Researcher: The target is a winged helix-turn-helix domain-containing protein from Halobacteria: MSSTKDSPNTEDSGAYAEDSALTQLLGNGPKVSIIAAFLADPDPEFDYNVTEIADLAGVSRNTVYRHLDDLVDIGVIQKTRESGGSPRYKLNEDNAAAKRMAQLEWDLIDVLYEEE

The starting binder is a nanobody, numbered sequentially along its chain: QVQLQESGGGLVQPGGSLRLSCTASESLSSINSMGWYRQISGKERELVARISTIFDITDYSDSVKGRFTITRDNTKNTVYLQMNSLKRGDTAVYYCNAITFRDRIIRQIWGQGTQVTVSS

Modelled complex:
């Protein structure tokens, strides 16, 4: 399947969030896609800049900028550092809402995805 | 591809204990969760317990809560299910399960199963 568009928020099948149980239930809204991308990474110490978040979530950089502060304010995402004007972010593994979304994804996987 | 190796099943009397082990072929840091499901004869496979490799969360079915404990040892790529106060209704084949999000695909990986029989 070859790419036919330049936009990062189109049918680019490379995003982590694309196969997420959360996005199957809740749709591909920007915040859901960003959260799903972070939940799919099994290494919670890994941090990302805005460009990397956009790629993982399958949304534009502008979309990340519009929504990221809300996710940080809620505490699901945390800013880890600011180096050379390029802030980086990671999943907040201690946040109760993030934990509950991980548990929701477990329940959704039980019913939505094929076993191997 | 992740592979799972189970051990620790067997025959035990009611009230007894067993510990199941499941070792993954890859680091637990590359696996999103691990756990056990069981299949009681004549019934569908059901969750027993699971543990996140990321968060400090566990999930237990109501039927085992308080009796079974799931733990992990990242240095051995292994999760354990300590089963205490076993009942005849716990007799089942227990399957280790892992979930990965590798290569943008959600995969469930299953072990071969180990028999646990609670009988006097």
């Amino acid at each position: 399947m070859s790419s036919t568009k330049d936009s990062p928020n189109t049918e680019d099948s490379g995003a982590y969030a694309e196969d997420s149980a959360l996005t199957q239930l809740l749709g591909n809204g920007p915040k859901v896609s960003i959260i799903a991308a972070f939940l799919a990474d099994p290494d919670p110490e890994f941090d990302y800049n805005v460009t990397e978040i956009a790629d993982l979530a399958g949304v534009s950089r502008n979309t990340v900028y519009r929504h990221l502060d809300d996710l940080v304010d809620i505490g699901v995402i945390q800013k880890t550092r600011e180096s050379g004007g390029s802030p980086r972010y990671k999943l907040n593994e201690d946040n109760a809402a993030a934990k509950r979304m991980a548990q929701l994804e477990w329940d959704l996987i039980d019913v939505l995805y094929e076993e191997e | 591809q992740v592979q799972l190796q189970e051990s620790g099943g067997g025959l035990v009397q009611p009230g007894g204990s067993l510990r199941l082990s499941c070792t993954a072929s890859e680091s637990l840091s590359s696996i999103n969760s691990m756990g056990w499901y069981r299949q009681i004869s004549g019934k569908e496979r059901e969750l027993v317990a699971r543990i996140s490799t990321i968060f400090d969360i566990t999930d237990y079915s109501d039927s085992v809560k308080g009796r079974f404990t799931i733990t992990r040892d990242n240095t051995k790529n292994t999760v354990y299910l300590q089963m205490n106060s076993l009942k005849r209704g716990d007799t089942a084949v227990y399957y280790c399960n892992a979930i990965t999000f590798r290569d943008r695909i959600i995969r469930q990986i299953w072990g071969q199963g180990t028999q646990v029989t609670v009988s006097s």

Where do they meet?

Modeller: Mostly along the target helix bearing W106, I109 and the acidic E105, D107 and D110, and at a neighboring patch around L39, P42 and L91. The binder's CDR2 covers W106 and that patch, while CDR3 lies against I109. All structures and changes in binding here are predictions, not measurements.

Researcher: What does F55W do?

Modeller: Predicted affinity falls. In CDR2, F55 rests against the target's L39, L91, E93, A98, K99 and A102. The mutant cannot be placed reliably, so what the larger ring does is unclear.

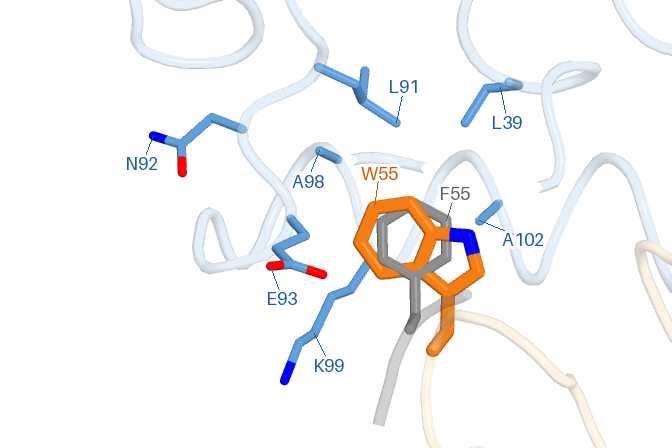
F55W near target L39, L91 and K99, with the old side chain gray, the new one orange and target residues blue. In every panel, a dashed line is a polar contact in that particular model; the description keeps to bonds found in a majority of the models.

Researcher: And I51D/I57V/F101N?

Modeller: It scores below the starting design, with no dependable pose. Binder I51 only grazes target W106, but I57 lies on K99, Q103 and W106, and F101 on A40, E105 and I109. Shrinking those side chains may sacrifice nonpolar contact.

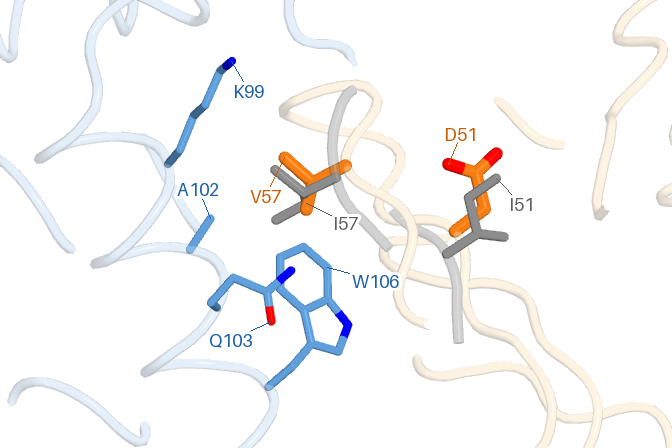
I57V and I51D near target K99, Q103 and W106.

Researcher: What about I51Y/F55T/R107K?

Modeller: This is a poorer predicted binder, and its placement is uncertain. Binder R107 has no lasting contact to lose, whereas threonine probably covers less of the target's L39/L91 patch than F55 does.

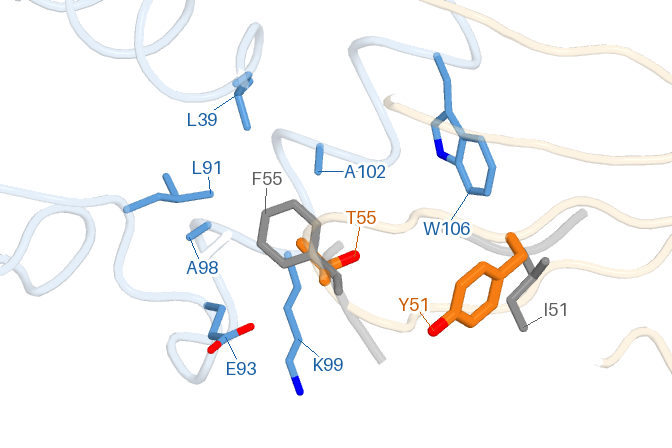
F55T and I51Y near target L39, L91 and W106.

Researcher: How does T53S/F55W/Q108K fare?

Modeller: Predicted affinity rises, making it the current lead. The binder shifts, and W55 settles on target L39, P44, L91 and E93. Position 53 stays out of contact. In CDR3, Q108 only touched target I109; K108 also reaches Y113, hydrogen-bonds to the D110 and Y113 backbones and forms a salt bridge with E115. Lysine plausibly suits this acidic tail. Since F55W alone was unfavorable, its companions evidently matter.

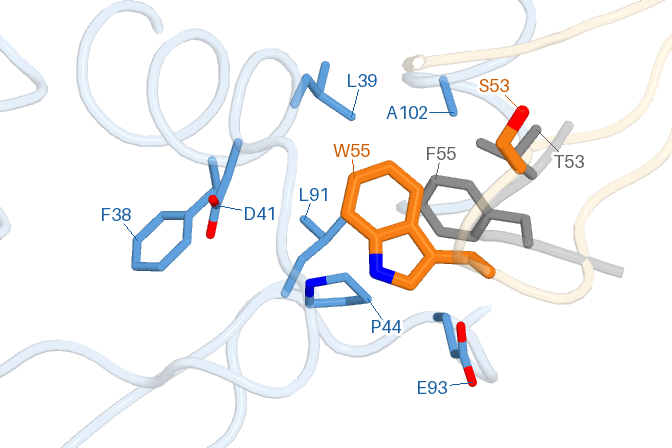
F55W and T53S near target L39, P44, L91 and E93.

Researcher: What does N32Y do on that background?

Modeller: The modelled interaction gets weaker. In CDR1, N32 hydrogen-bonds to the target's W106 and L39 backbone. A bulky tyrosine may be unable to replace that small amide, though no reliable pose confirms it.

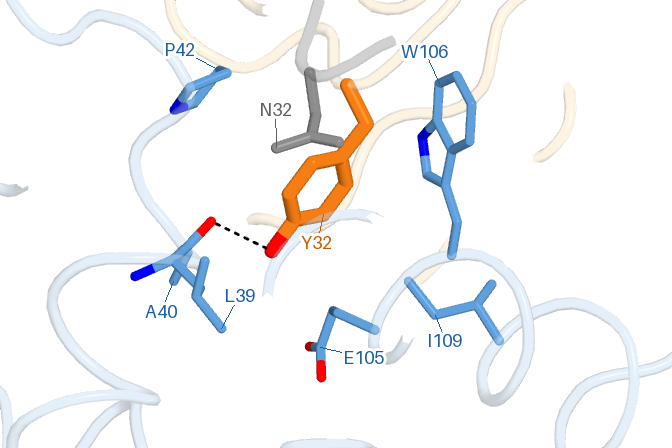
N32Y near target L39, A40 and W106.

Researcher: And S29N/R50H/R104K?

Modeller: It scores far below the current lead and has no clear placement. Binder S29 is peripheral, but R104 hydrogen-bonds to the target backbone at D55 and L56, and R50 lies on W106 while pairing with D107 and D110. Histidine, shorter and mostly neutral, would struggle to keep those salt bridges.

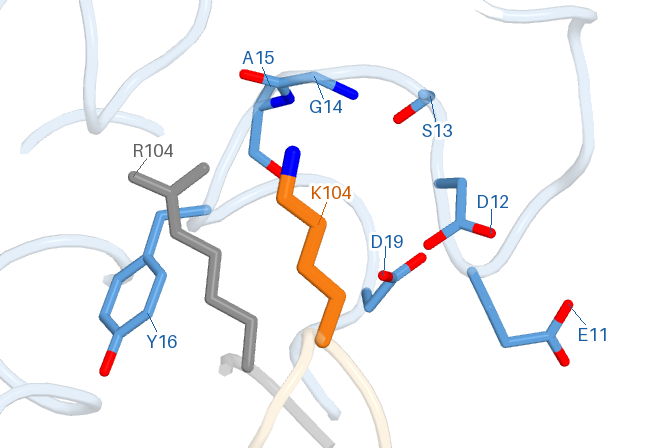
R104K near target G14, A15 and Y16.

Researcher: How about S33D/R50L/F101Y?

Modeller: Predicted affinity falls sharply, and the pose is unresolved. Binder S33 touches target W106, and F101 touches A40 and I109. Removing R50's positive charge while adding an aspartate probably suits this acidic helix poorly, but the substitutions cannot be judged separately.

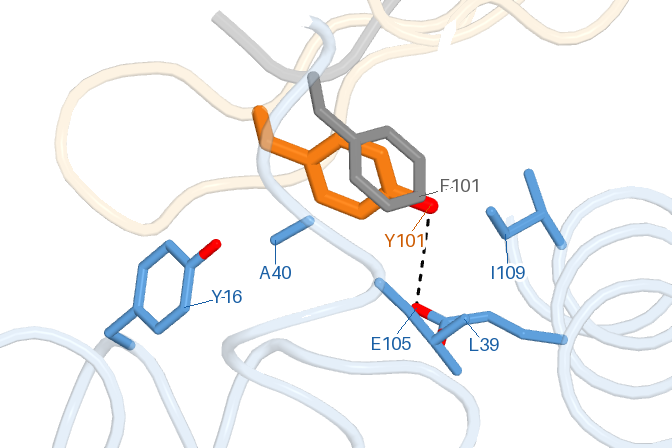
F101Y near target A40, E105 and I109.

Researcher: What happens with I51N/F101W/R107N?

Modeller: It is a much poorer predicted binder, again without a trustworthy pose. Binder I51 and R107 contribute little direct contact. Tryptophan might crowd F101's place by target A40 and I109, or losing I51 might disturb the nanobody's core.

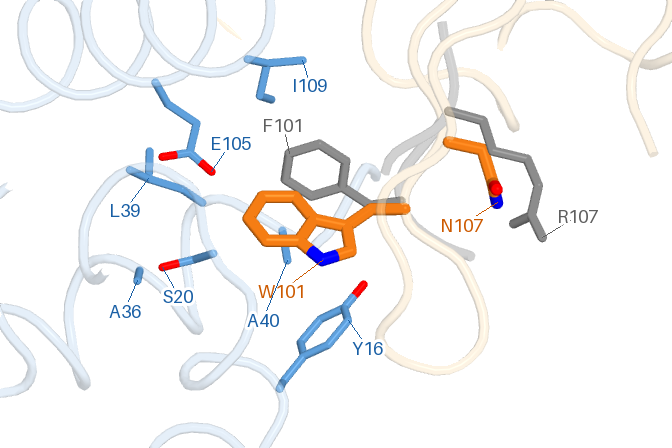
F101W and R107N near target A40, E105 and I109.

Researcher: And S52D/I57L/F101N?

Modeller: The combination is computed to be unfavorable, with no convincing placement. Binder S52 and I57 both touch target W106. A charge beside that ring could be costly, as could losing F101's packing on A40 and I109.

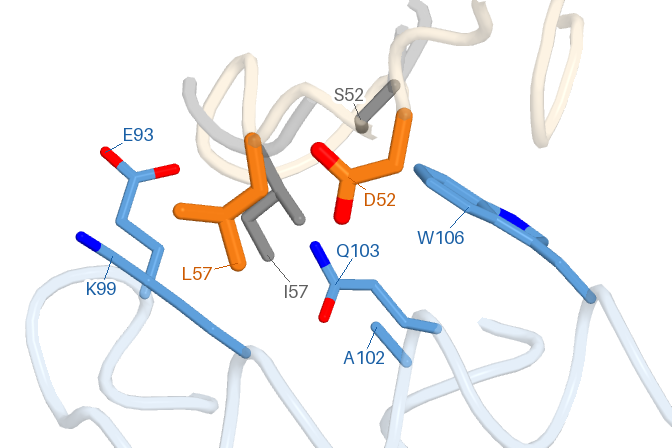
I57L and S52D, overlaid on the earlier design's pose, near target K99 and W106.

Researcher: What about F101Y alone?

Modeller: The modelled interaction gets stronger, and this becomes the current lead. The ring keeps target A40, gives up I109 and gains a hydrogen bond to E105, while binder I106 picks up target S20. The hydroxyl seems to suit an acid beside a nonpolar patch. The earlier decline with F101Y therefore probably came from its companions.

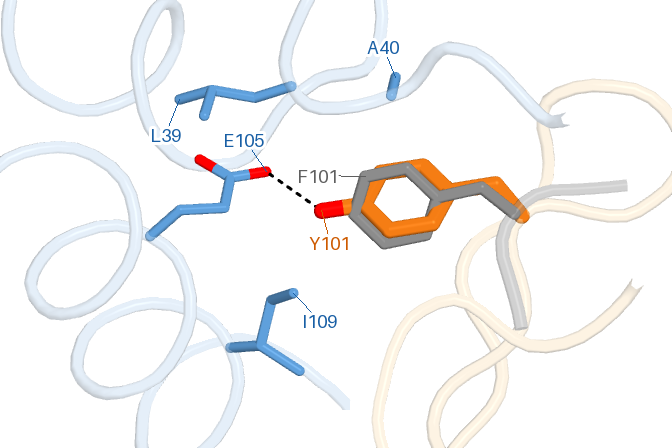
F101Y near target A40, E105 and I109.

Researcher: How does I31V/S33G/I57L do?

Modeller: It scores above the current lead and replaces it. V31 brushes target P42, G33 loses serine's hydrogen bond to W106, and L57 keeps K99 while trading E93 and W106 for Q103. Binder N32 switches to the target's A40 backbone and P42, and S53 hydrogen-bonds to the P42 backbone. Smaller CDR1 side chains may let the loops settle there, although no substitution is isolated.

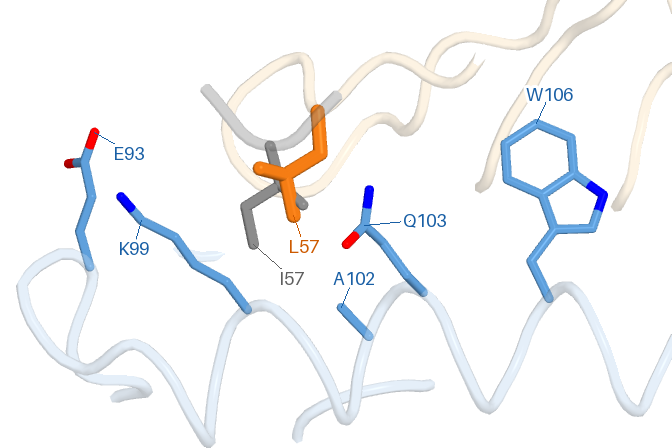
I57L near target K99, Q103 and W106.

Researcher: And S30F/G33N/R50H?

Modeller: Predicted affinity falls. F30 merely skims target P42, as serine did. N33 gains contact with W106, but H50 loses that ring and the salt bridges to D107 and D110. The binder shifts, and its Y101 lets go of target E105. The lost charge pairing is a plausible cause.

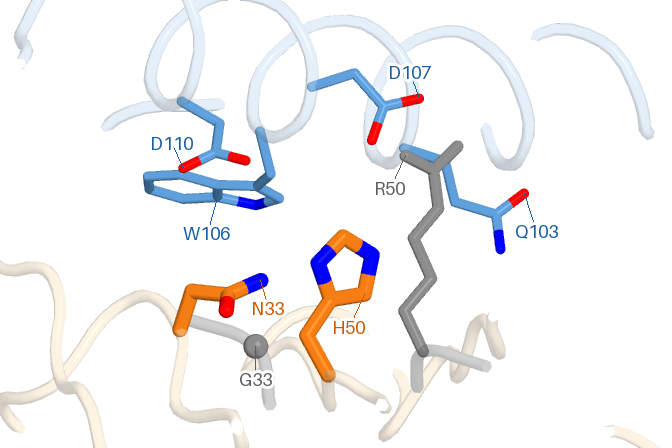
R50H and G33N near target W106, D107 and D110.

Researcher: What of N32V/S53Y/W55T?

Modeller: This mutant scores below the current lead. In a shifted pose, V32 touches target W106 but loses the bond to A40's backbone, and Y53 loses the bond to P42's. T55 keeps only K99 from tryptophan's broad footprint, so both polar anchoring and packing appear to suffer.

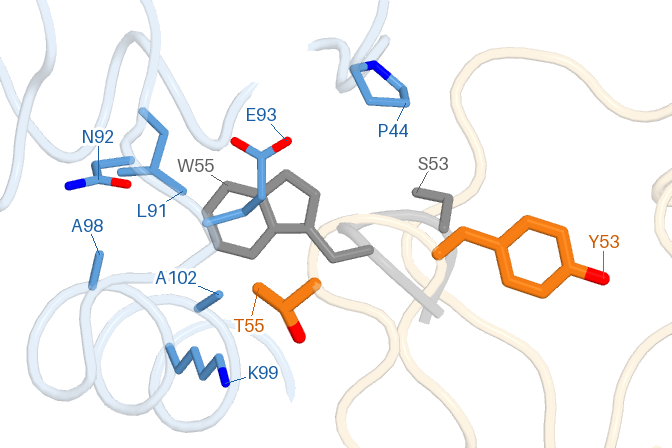
W55T and S53Y near target P44, L91 and K99.

Researcher: How about G33M/S52R/I99R?

Modeller: It is computed to be unfavorable. M33 lies on target W106 and I109, R52 adds backbone hydrogen bonds and pairs with E105, and R99 trades packing on W106 and I109 for a salt bridge with D110. However, binder N32 loses target A40 and P42, and binder Y37 its hydrogen bond to D110. The long side chains may displace better contacts than they make.

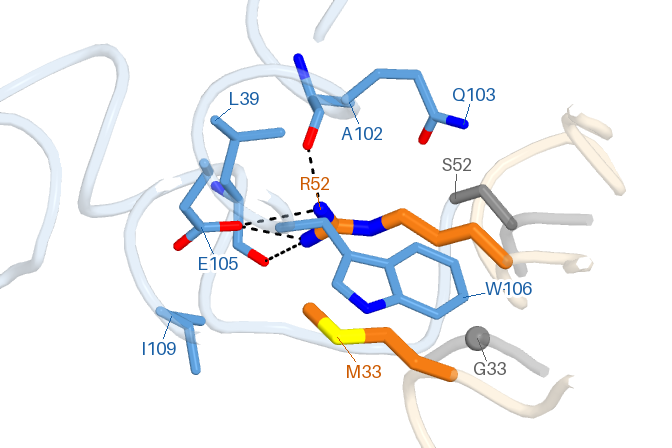
S52R and G33M near target E105, W106 and I109.

Researcher: And S30G?

Modeller: The modelled interaction weakens. Either residue only grazes target P42, so direct contact doesn't explain it. Binder N32 and S53 lose contacts with P42, and R50 its salt bridge to D110, perhaps because glycine loosens CDR1.

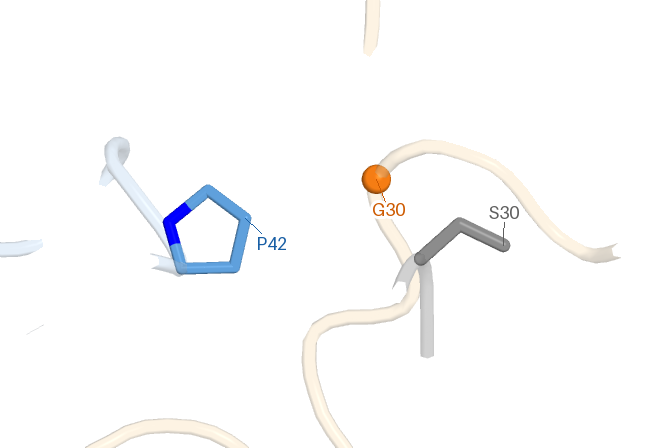
S30G near target P42.

Researcher: What does G35T/S53P/I54L do?

Modeller: Predicted affinity drops steeply. T35 scarcely reaches target W106, and P53 loses serine's hydrogen bond to P42. Where I54 fitted against target L39, P44, L91 and A102, leucine keeps only P44. Proline or the altered branching may reshape CDR2.

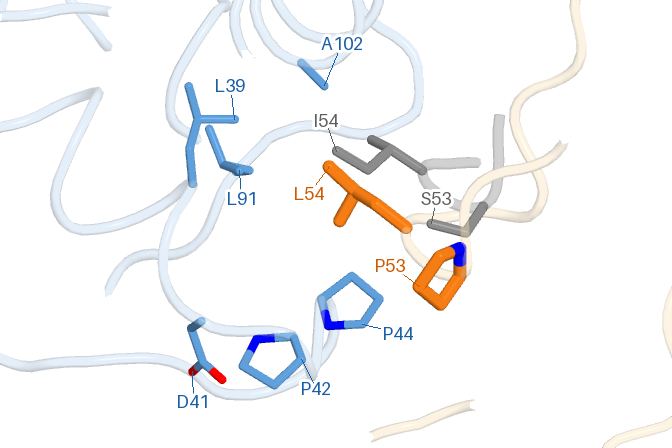
I54L and S53P near target L39, P42, P44 and L91.

Researcher: And S53T/W55Y/Y101I?

Modeller: It scores far below the current lead. The binder shifts: T53 leaves target P42, Y55 retains just P44 and E93, and I101 lies on I109 and Y113 without bonding to E105. Binder R50 also loses target D107. Several anchors go together, so none can take the blame alone.

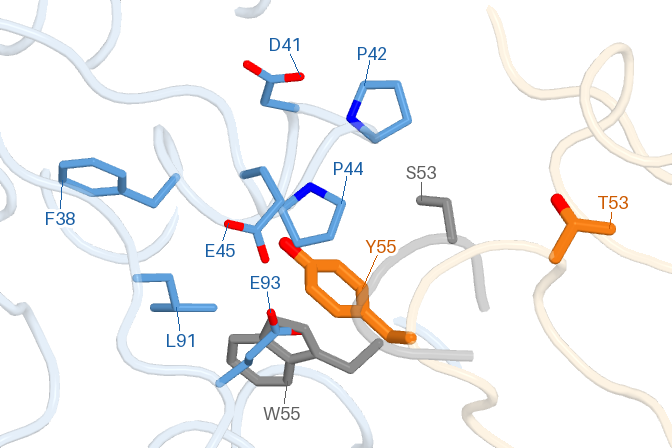
W55Y and S53T near target P42, P44 and E93.

Researcher: Which design comes out best overall?

Modeller: The one carrying I31V/S33G/T53S/F55W/I57L/F101Y/Q108K. It is a far better predicted binder than the start, with moderate confidence in its interface: QVQLQESGGGLVQPGGSLRLSCTASESLSSVNGMGWYRQISGKERELVARISSIWDLTDYSDSVKGRFTITRDNTKNTVYLQMNSLKRGDTAVYYCNAITYRDRIIRKIWGQGTQVTVSS

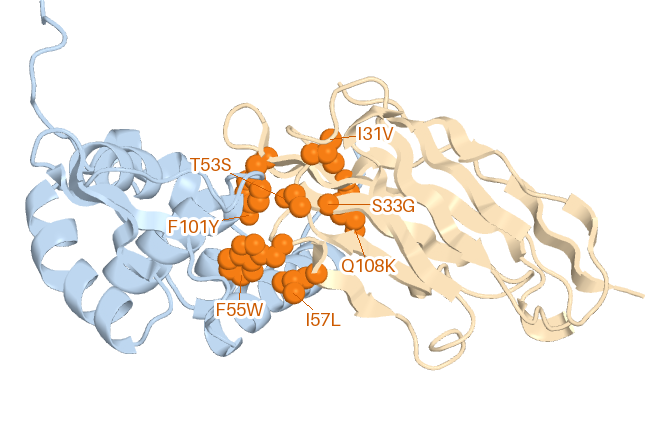
The final complex, with the target pale blue, the binder pale orange and side chains that differ from the start as orange spheres.

Researcher: So what does this target want from a binder?

Modeller: The predictions favor nonpolar cover with well-placed polar groups around it. Binder I54 and W55 cover the target's P44/L91 patch, although tryptophan appears only in an improved mutant alongside T53S/Q108K. L57 rests on target K99 and Q103, and binder I99 and I106 on target I109. Small polar residues, N32 and S53, bond to the target backbone at A40 and P42. Along the acidic helix, the predictions favor R50 for target D107 and D110, Y37 for D110, K108 for the helix's end and, most clearly, Y101 for E105.

They disfavor tyrosine at binder position 32 and glycine at 30. On the less direct evidence of combined substitutions, they also argue against removing R50's charge, shrinking W55, replacing S53, or crowding target W106 with long or acidic side chains.